Designing a Nanobody Against Ribosomal Protein L30

Target, bacterial 50S ribosomal protein L30: MKEGLKVKVRQIRSAAGRMKQVGATLSALGLGRIGREREHVINAPIWGMLRRVRHLIRVTESQSAAEN

Starting nanobody, numbered sequentially along the chain: DVQLVESGGGLVQPGGSLRLSCAASGFTFSSYAMGWFRQAPGKEREFIGAIFGGYGLEYYADSEQGRFTISRDNSKNTLYLQMNSLRPEDTAVYYCAKGSGGNFRPFNKGSYDYWGQGTLVTVSS

In silico complex, binder last:
Amino acid sequence: MKEGLKVKVRQIRSAAGRMKQVGATLSALGLGRIGREREHVINAPIWGMLRRVRHLIRVTESQSAAEN
Amino acid sequence: DVQLVESGGGLVQPGGSLRLSCAASGFTFSSYAMGWFRQAPGKEREFIGAIFGGYGLEYYADSEQGRFTISRDNSKNTLYLQMNSLRPEDTAVYYCAKGSGGNFRPFNKGSYDYWGQGTLVTVSS
Repeated sequence: MKEGLKVKVRQIRSAAGRMKQVGATLSALGLGRIGREREHVINAPIWGMLRRVRHLIRVTESQSAAEN
Repeated sequence: DVQLVESGGGLVQPGGSLRLSCAASGFTFSSYAMGWFRQAPGKEREFIGAIFGGYGLEYYADSEQGRFTISRDNSKNTLYLQMNSLRPEDTAVYYCAKGSGGNFRPFNKGSYDYWGQGTLVTVSS
């Protein structure tokens, strides 16, 4: 679908008051604190994780290559 | 017939806010990614951001600084762009675009098959 798309993911809101699996998903993405940013290449597991925490993150295009 | 109609543009002071709308028809709106682009005079059309189909995931240009928020209301077949802290550099014609459903790269104009006519946003003191 959108597999292979390289993205930057920044945590913009706290997981405080959320279910513990939200925190685990943020940790699996390499996040856990507001302001943390990590690059990912979209695949089915990454896509699912991003959607689970979509209200806590901001996803932007990655300029660094791995495209194509 | 696919149609995309942008609205909500106008004159706004620096620091102000504006919400653009894109009314969509002629296709199953919820099934497709949608994007926002802009074109300032003398410049090429610039990617702002996109939202994927379904309940969506928002995706923004690397240069975007968190001032803009894309959303969609699938029940109203409408795409939105909320713009805050506007600056004179944001003056442009803003376009919405429909993703083609193929190999989708949100920043790539070639991933979109239909475009609106645009709505002008002018940010000036």

Every structure and outcome here is a computer prediction, and none has been tested in the laboratory.

1. Problem: In the binder's CDR2 loop, Y55 only grazes R54 in a target helix. What does Y to D at position 55 do? Solution: Predicted affinity rises. D55 rests against target R51, forms a salt bridge with it and makes a backbone hydrogen bond with R54. A negative charge probably suits these two positive arginines. This variant becomes the template, the best design so far, on which further mutations are made.

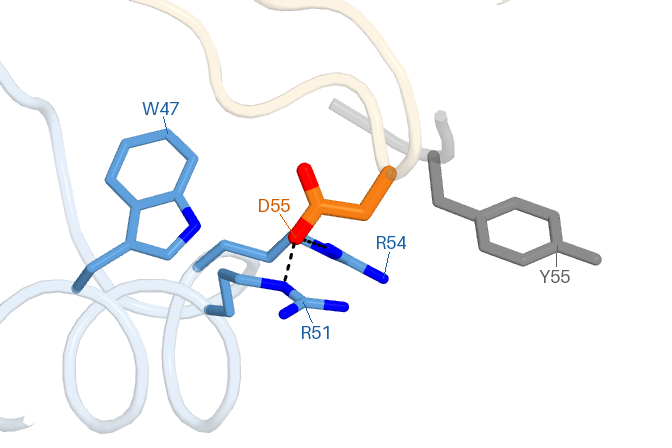
Y to D at position 55, with the old side chain gray, the new one orange and target W47, R51 and R54 blue. The close-ups each come from a single predicted structure, whose polar contacts are dashed; the description keeps to bonds found in a majority of the models.

2. Problem: Binder L57, also in CDR2, lies against the target's helical W47 and L50. How does L to H at position 57 fare? Solution: It is expected to hurt badly. The binder cannot be placed with confidence, so there are no new contacts to inspect. Histidine may be too polar for this hydrophobic patch.

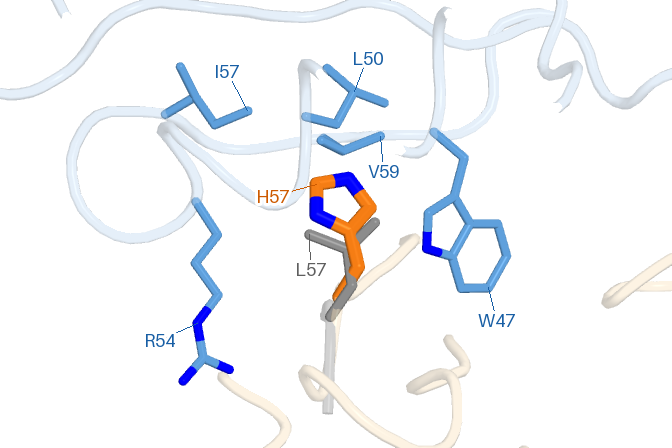
L to H at position 57, with target W47, L50, R54, I57 and V59.

3. Problem: Binder D55 pairs with target R51, while F107 in CDR3 leans on target E61. What follows from D to S at position 55 with F to I at position 107? Solution: Predicted affinity falls. I107 still meets E61, and S55 still contacts target R51 and R54, but the salt bridge is gone. Losing the charge is a plausible cause, although either mutation could contribute.

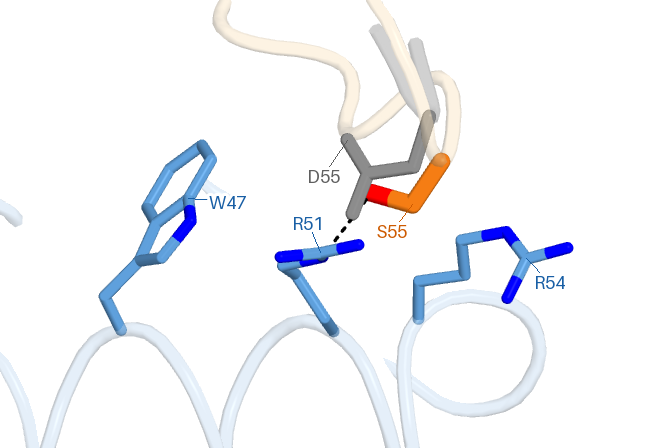
D to S at position 55, beside target W47, R51 and R54.

4. Problem: Binder E58 and G101 lightly brush target V59 and M1, respectively. What happens with E to I at position 58 and G to T at position 101? Solution: The pair is expected to hurt. I58 remains marginal, T101 has no lasting contact, and binder R105 loses a hydrogen bond to the backbone of target E3. The branched side chains may disturb the loops while adding little themselves.

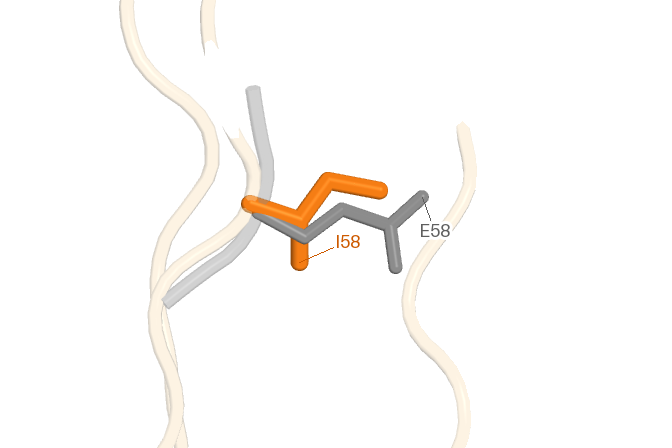
E to I at position 58, with no target residue near enough to draw.

5. Problem: Binder F52 in CDR2 sits against target K2 and W47. What is the effect of F to H at position 52? Solution: Predicted affinity drops. H52 scarcely reaches W47, and binder F107 gains contacts on the target's strands as binder Y59 loses some. The smaller ring seems to give up packing without making a polar bond in return.

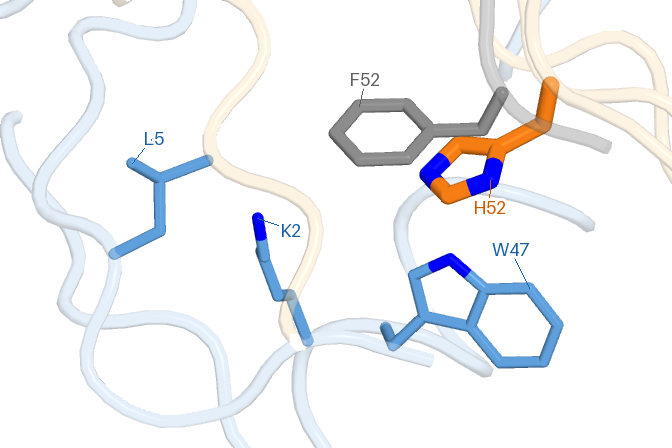
F to H at position 52, with target K2, L5 and W47.

6. Problem: The template still has F52 against target K2 and W47. What about F to Y at position 52? Solution: Predicted affinity falls steeply. Y52 keeps W47 but loses K2, and binder G102 and F104 both lose backbone hydrogen bonds with target M1. The added hydroxyl may unsettle the fit between the target's N-terminus and CDR3.

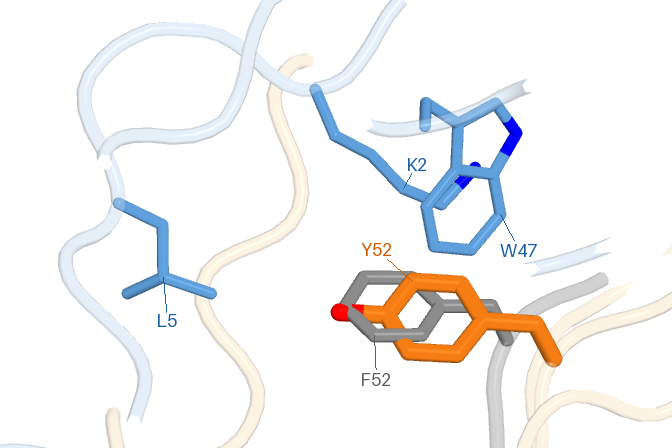
F to Y at position 52, with target K2, L5 and W47.

7. Problem: Next to binder F52, which contacts target K2 and W47, binder G53 has no regular partner. How do F to E at position 52 and G to A at position 53 fare together? Solution: They are expected to help. E52 hydrogen-bonds to W47, presumably at the indole NH, while A53 stays off the target. Binder D55 and L57 gain contacts with target R51. The new bond may position CDR2 better, and alanine may steady the loop, but their shares cannot be separated. Both mutations join D55 in the template.

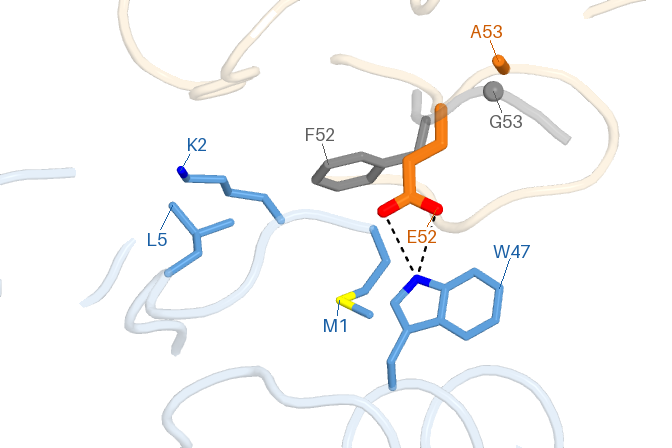
F to E at position 52 and G to A at position 53, with target M1, K2, L5 and W47.

8. Problem: Binder E52 bonds to target W47, and P106 in CDR3 rests on L5 in a target strand. What comes of E to Q at position 52 with P to A at position 106? Solution: A large loss of affinity is predicted. Q52 touches W47 without the hydrogen bond, and A106 loses hold of the target. The neutral amide may be a poorer acceptor, and alanine lacks proline's rigid ring; either could matter.

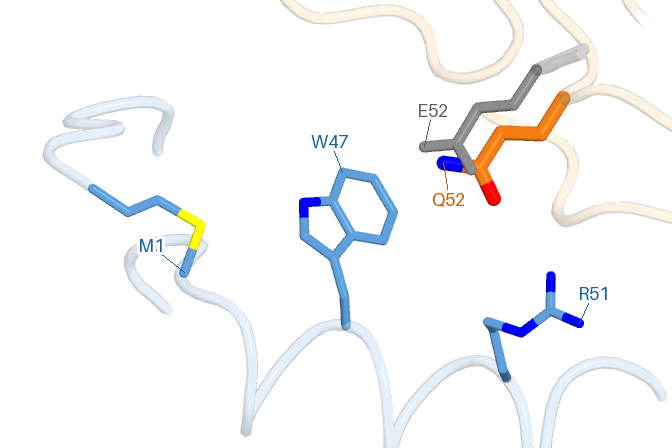
E to Q at position 52, near target M1, W47 and R51.

9. Problem: Binder N103 in CDR3 only skims target K2. What does N to D at position 103 do? Solution: Predicted affinity is essentially unchanged, and the template keeps N103. D103 skims K2 in the same way, with no salt bridge. Opposite charges probably add little when they meet so loosely.

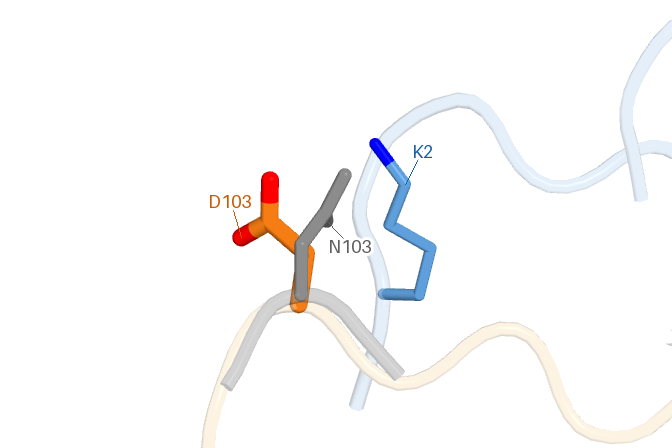
N to D at position 103, beside target K2.

10. Problem: Binder N103 and F104 both make glancing contact with target K2. What results from N to W at position 103 and F to Y at position 104? Solution: This variant is expected to hurt. W103 merely brushes target E3, Y104 still grazes K2, and binder D55 loses its backbone hydrogen bond with target R51. The extra bulk apparently finds nothing to fill, though the local contacts do not explain the decline.

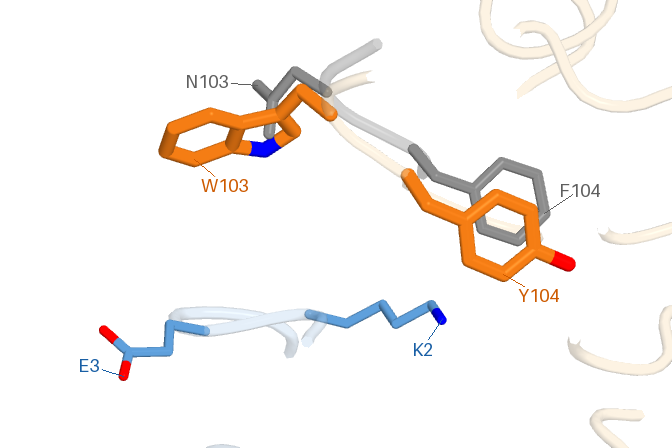
N to W at position 103 and F to Y at position 104, with target K2 and E3.

11. Problem: Binder P106 sits on target L5. How does P to Y at position 106 turn out? Solution: Predicted affinity falls sharply. The binder shifts, and Y106 lies against target I42 and N43. Binder E52 gains a salt bridge with target R51, but binder L57 leaves R51 and binder Y59 leaves L5. Proline probably supplies a compact shape and a backbone bend that tyrosine cannot reproduce.

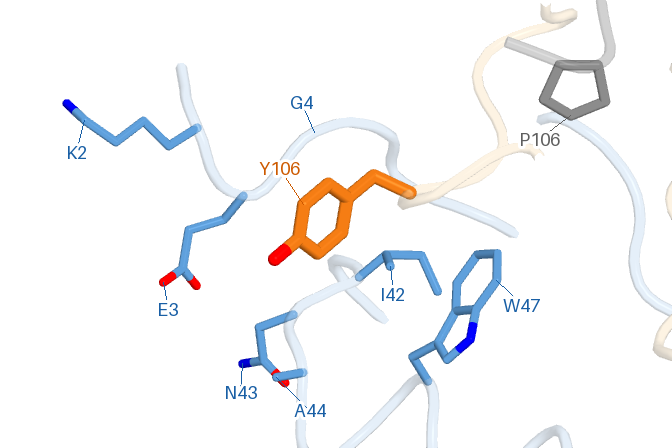
P to Y at position 106, with the old binder overlaid on the new pose, near target K2, I42, N43 and W47.

12. Problem: Binder E52 hydrogen-bonds to target W47. What happens with E to M at position 52? Solution: It is expected to hurt greatly. M52 nestles against target M1 and W47 without that bond, and binder D55 loses its salt bridge with target R54. Since A53 is retained, glutamate itself matters in this template, probably because its bond helps align CDR2 along the helix.

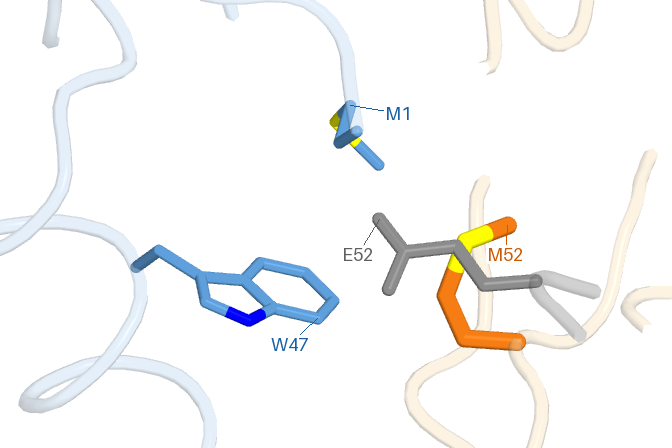
E to M at position 52, with target M1 and W47.

13. Problem: Binder D55 now makes salt bridges with target R51 and R54, while binder P106 contacts target L5. What do D to L at position 55 and P to G at position 106 bring? Solution: Predicted affinity plunges. L55 touches both arginines but cannot pair with their charges, and G106 hardly reaches L5. Lost attraction and a looser CDR3 are both plausible reasons.

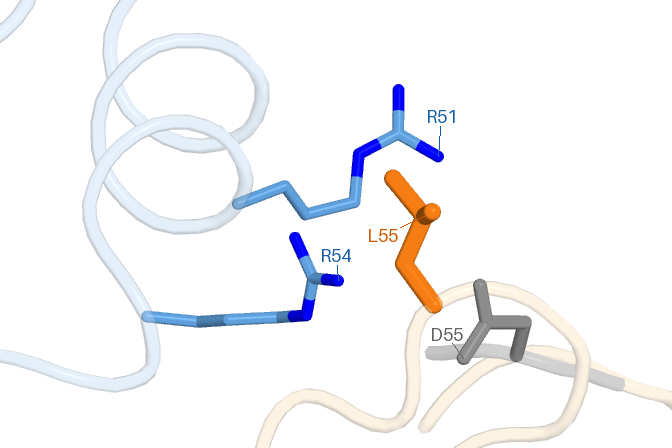
D to L at position 55, beside target R51 and R54.

14. Problem: Binder E52 bonds to target W47, and binder G56 makes a backbone hydrogen bond with target R54. What follows from E to I at position 52 with G to Y at position 56? Solution: The combination is expected to hurt severely. No reliable arrangement of the complex emerges. Isoleucine cannot make glutamate's hydrogen bond, and tyrosine may strain the loop, but neither explanation is tested alone.

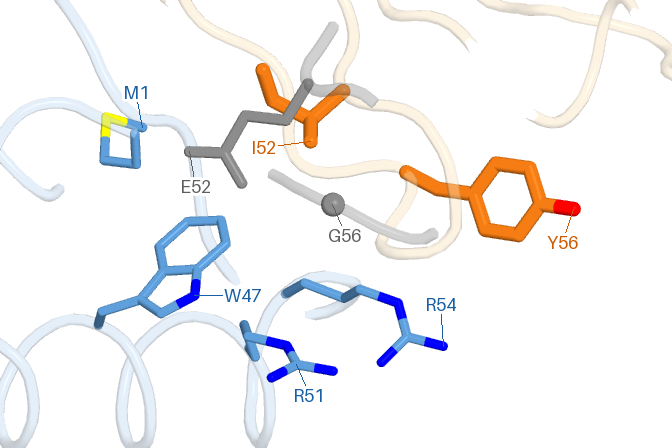
E to I at position 52 and G to Y at position 56, with target M1, W47, R51 and R54.

15. Problem: Binder L57 covers target W47, L50 and R51, and binder F107 spans target L5, V7, T60, E61 and N68. How do L to N at position 57 and F to H at position 107 fare? Solution: Predicted affinity falls a long way, and the binder's placement becomes uncertain. Both mutations put polar groups where hydrophobic ones were packed. Variant 2 suggests that losing L57 could be enough.

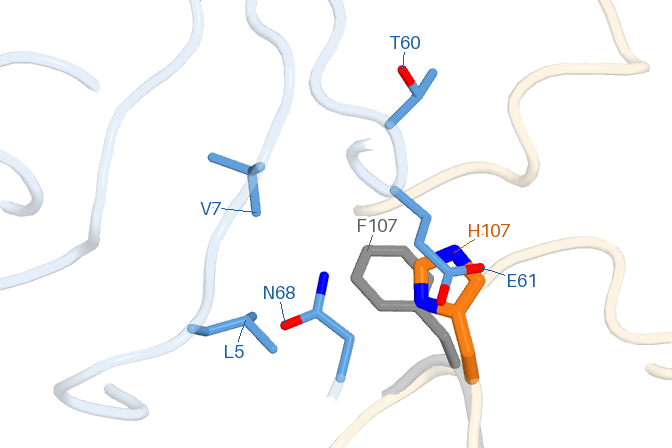
F to H at position 107, overlaid on the template's pose, with target L5, V7, T60, E61 and N68.

16. Problem: Binder Y59 lies across the target's strand residues L5, V7, I42 and V59, while binder N108 grazes target N68. What is the effect of Y to L at position 59 with N to P at position 108? Solution: Predicted affinity declines. The binder moves, L59 meets target V59, T60 and E61, and P108 has no stable contact. Leucine may cover the hydrophobic surface less well than a broad ring, or proline may redirect CDR3.

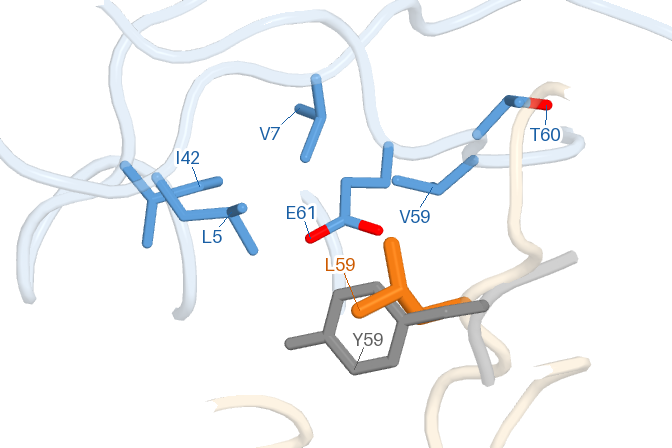
Y to L at position 59, with target L5, V7, I42, V59, T60 and E61.

17. Problem: Binder N103 skims target K2, and binder F107 contacts target L5, V7, T60, E61 and N68. What about N to P at position 103 with F to Y at position 107? Solution: Together they are expected to hurt considerably. P103 sits clear of the target, and Y107 keeps only L5 and E61. The hydroxyl may fit poorly in this partly hydrophobic site, though proline could also distort the loop.

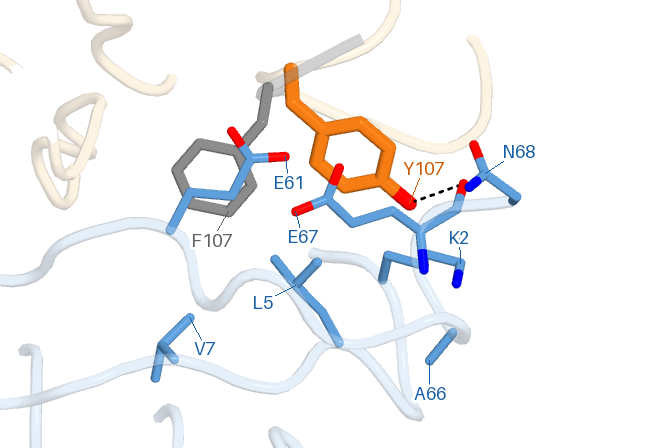
F to Y at position 107, with target residues including L5, V7, E61 and N68.

18. Problem: Binder G56 has a backbone hydrogen bond with target R54; binder R105 bonds to the backbone of target E67 and touches N68 beside it. What do G to S at position 56 and R to Q at position 105 do? Solution: Predicted affinity goes down. S56 only brushes R54, and Q105 contacts target K2 instead of the C-terminal tail. Both positions lose hydrogen bonds, and either loss might account for the result.

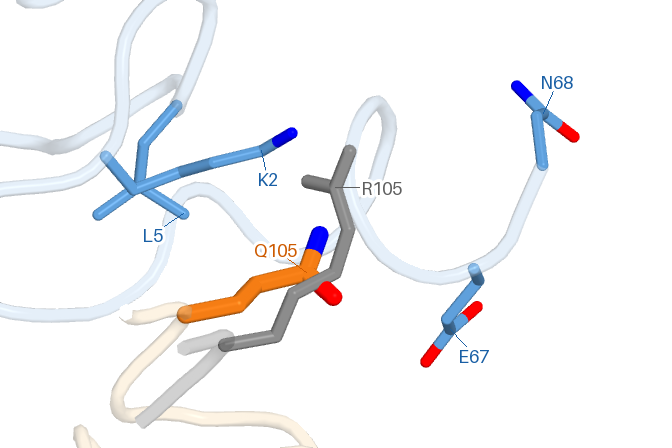
R to Q at position 105, with target K2, L5, E67 and N68.

The best design is variant 7, carrying F to E at position 52, G to A at position 53 and Y to D at position 55. Its predicted affinity is far above that of the starting nanobody, and its interface is modelled with moderate confidence.

Final sequence: DVQLVESGGGLVQPGGSLRLSCAASGFTFSSYAMGWFRQAPGKEREFIGAIEAGDGLEYYADSEQGRFTISRDNSKNTLYLQMNSLRPEDTAVYYCAKGSGGNFRPFNKGSYDYWGQGTLVTVSS

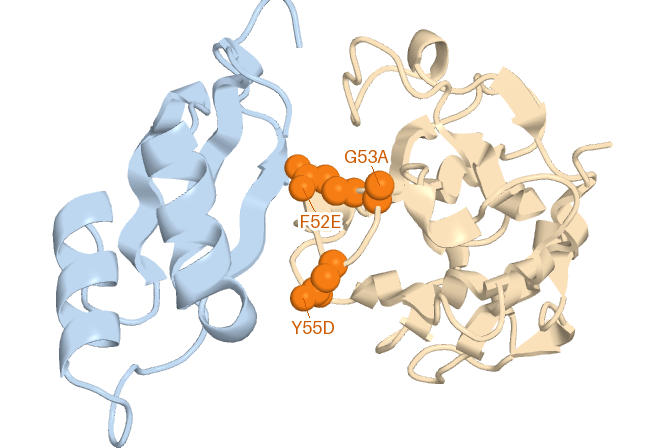
The whole final complex, with the target pale blue, the binder pale orange and side chains that differ from the start as orange spheres.

Along the target's helix, the predictions favor a CDR2 that combines acidic and hydrophobic side chains: glutamate at 52 to hydrogen-bond with target W47, aspartate at 55 to pair with target R51 and R54, and leucine at 57 against target W47 and L50. Binder G56 adds a backbone hydrogen bond, while the separate value of A53 is unknown.

On the target's strands around L5 and V7, they favor binder P106 along with the aromatic rings of Y59 and F107, although those rings are changed only in paired mutations. Binder R105 holds the target's tail. The framework, never mutated here, also contributes: its Y60 pairs backbones with target V59, and its D62 and E64 form salt bridges with target K8 and R58, respectively.

The predictions argue against removing either CDR2 acid at 52 or 55, making position 57 polar, or replacing P106. They offer no reward for adding a negative charge at 103 or bulk at 103 and 104, where the binder meets the target only loosely.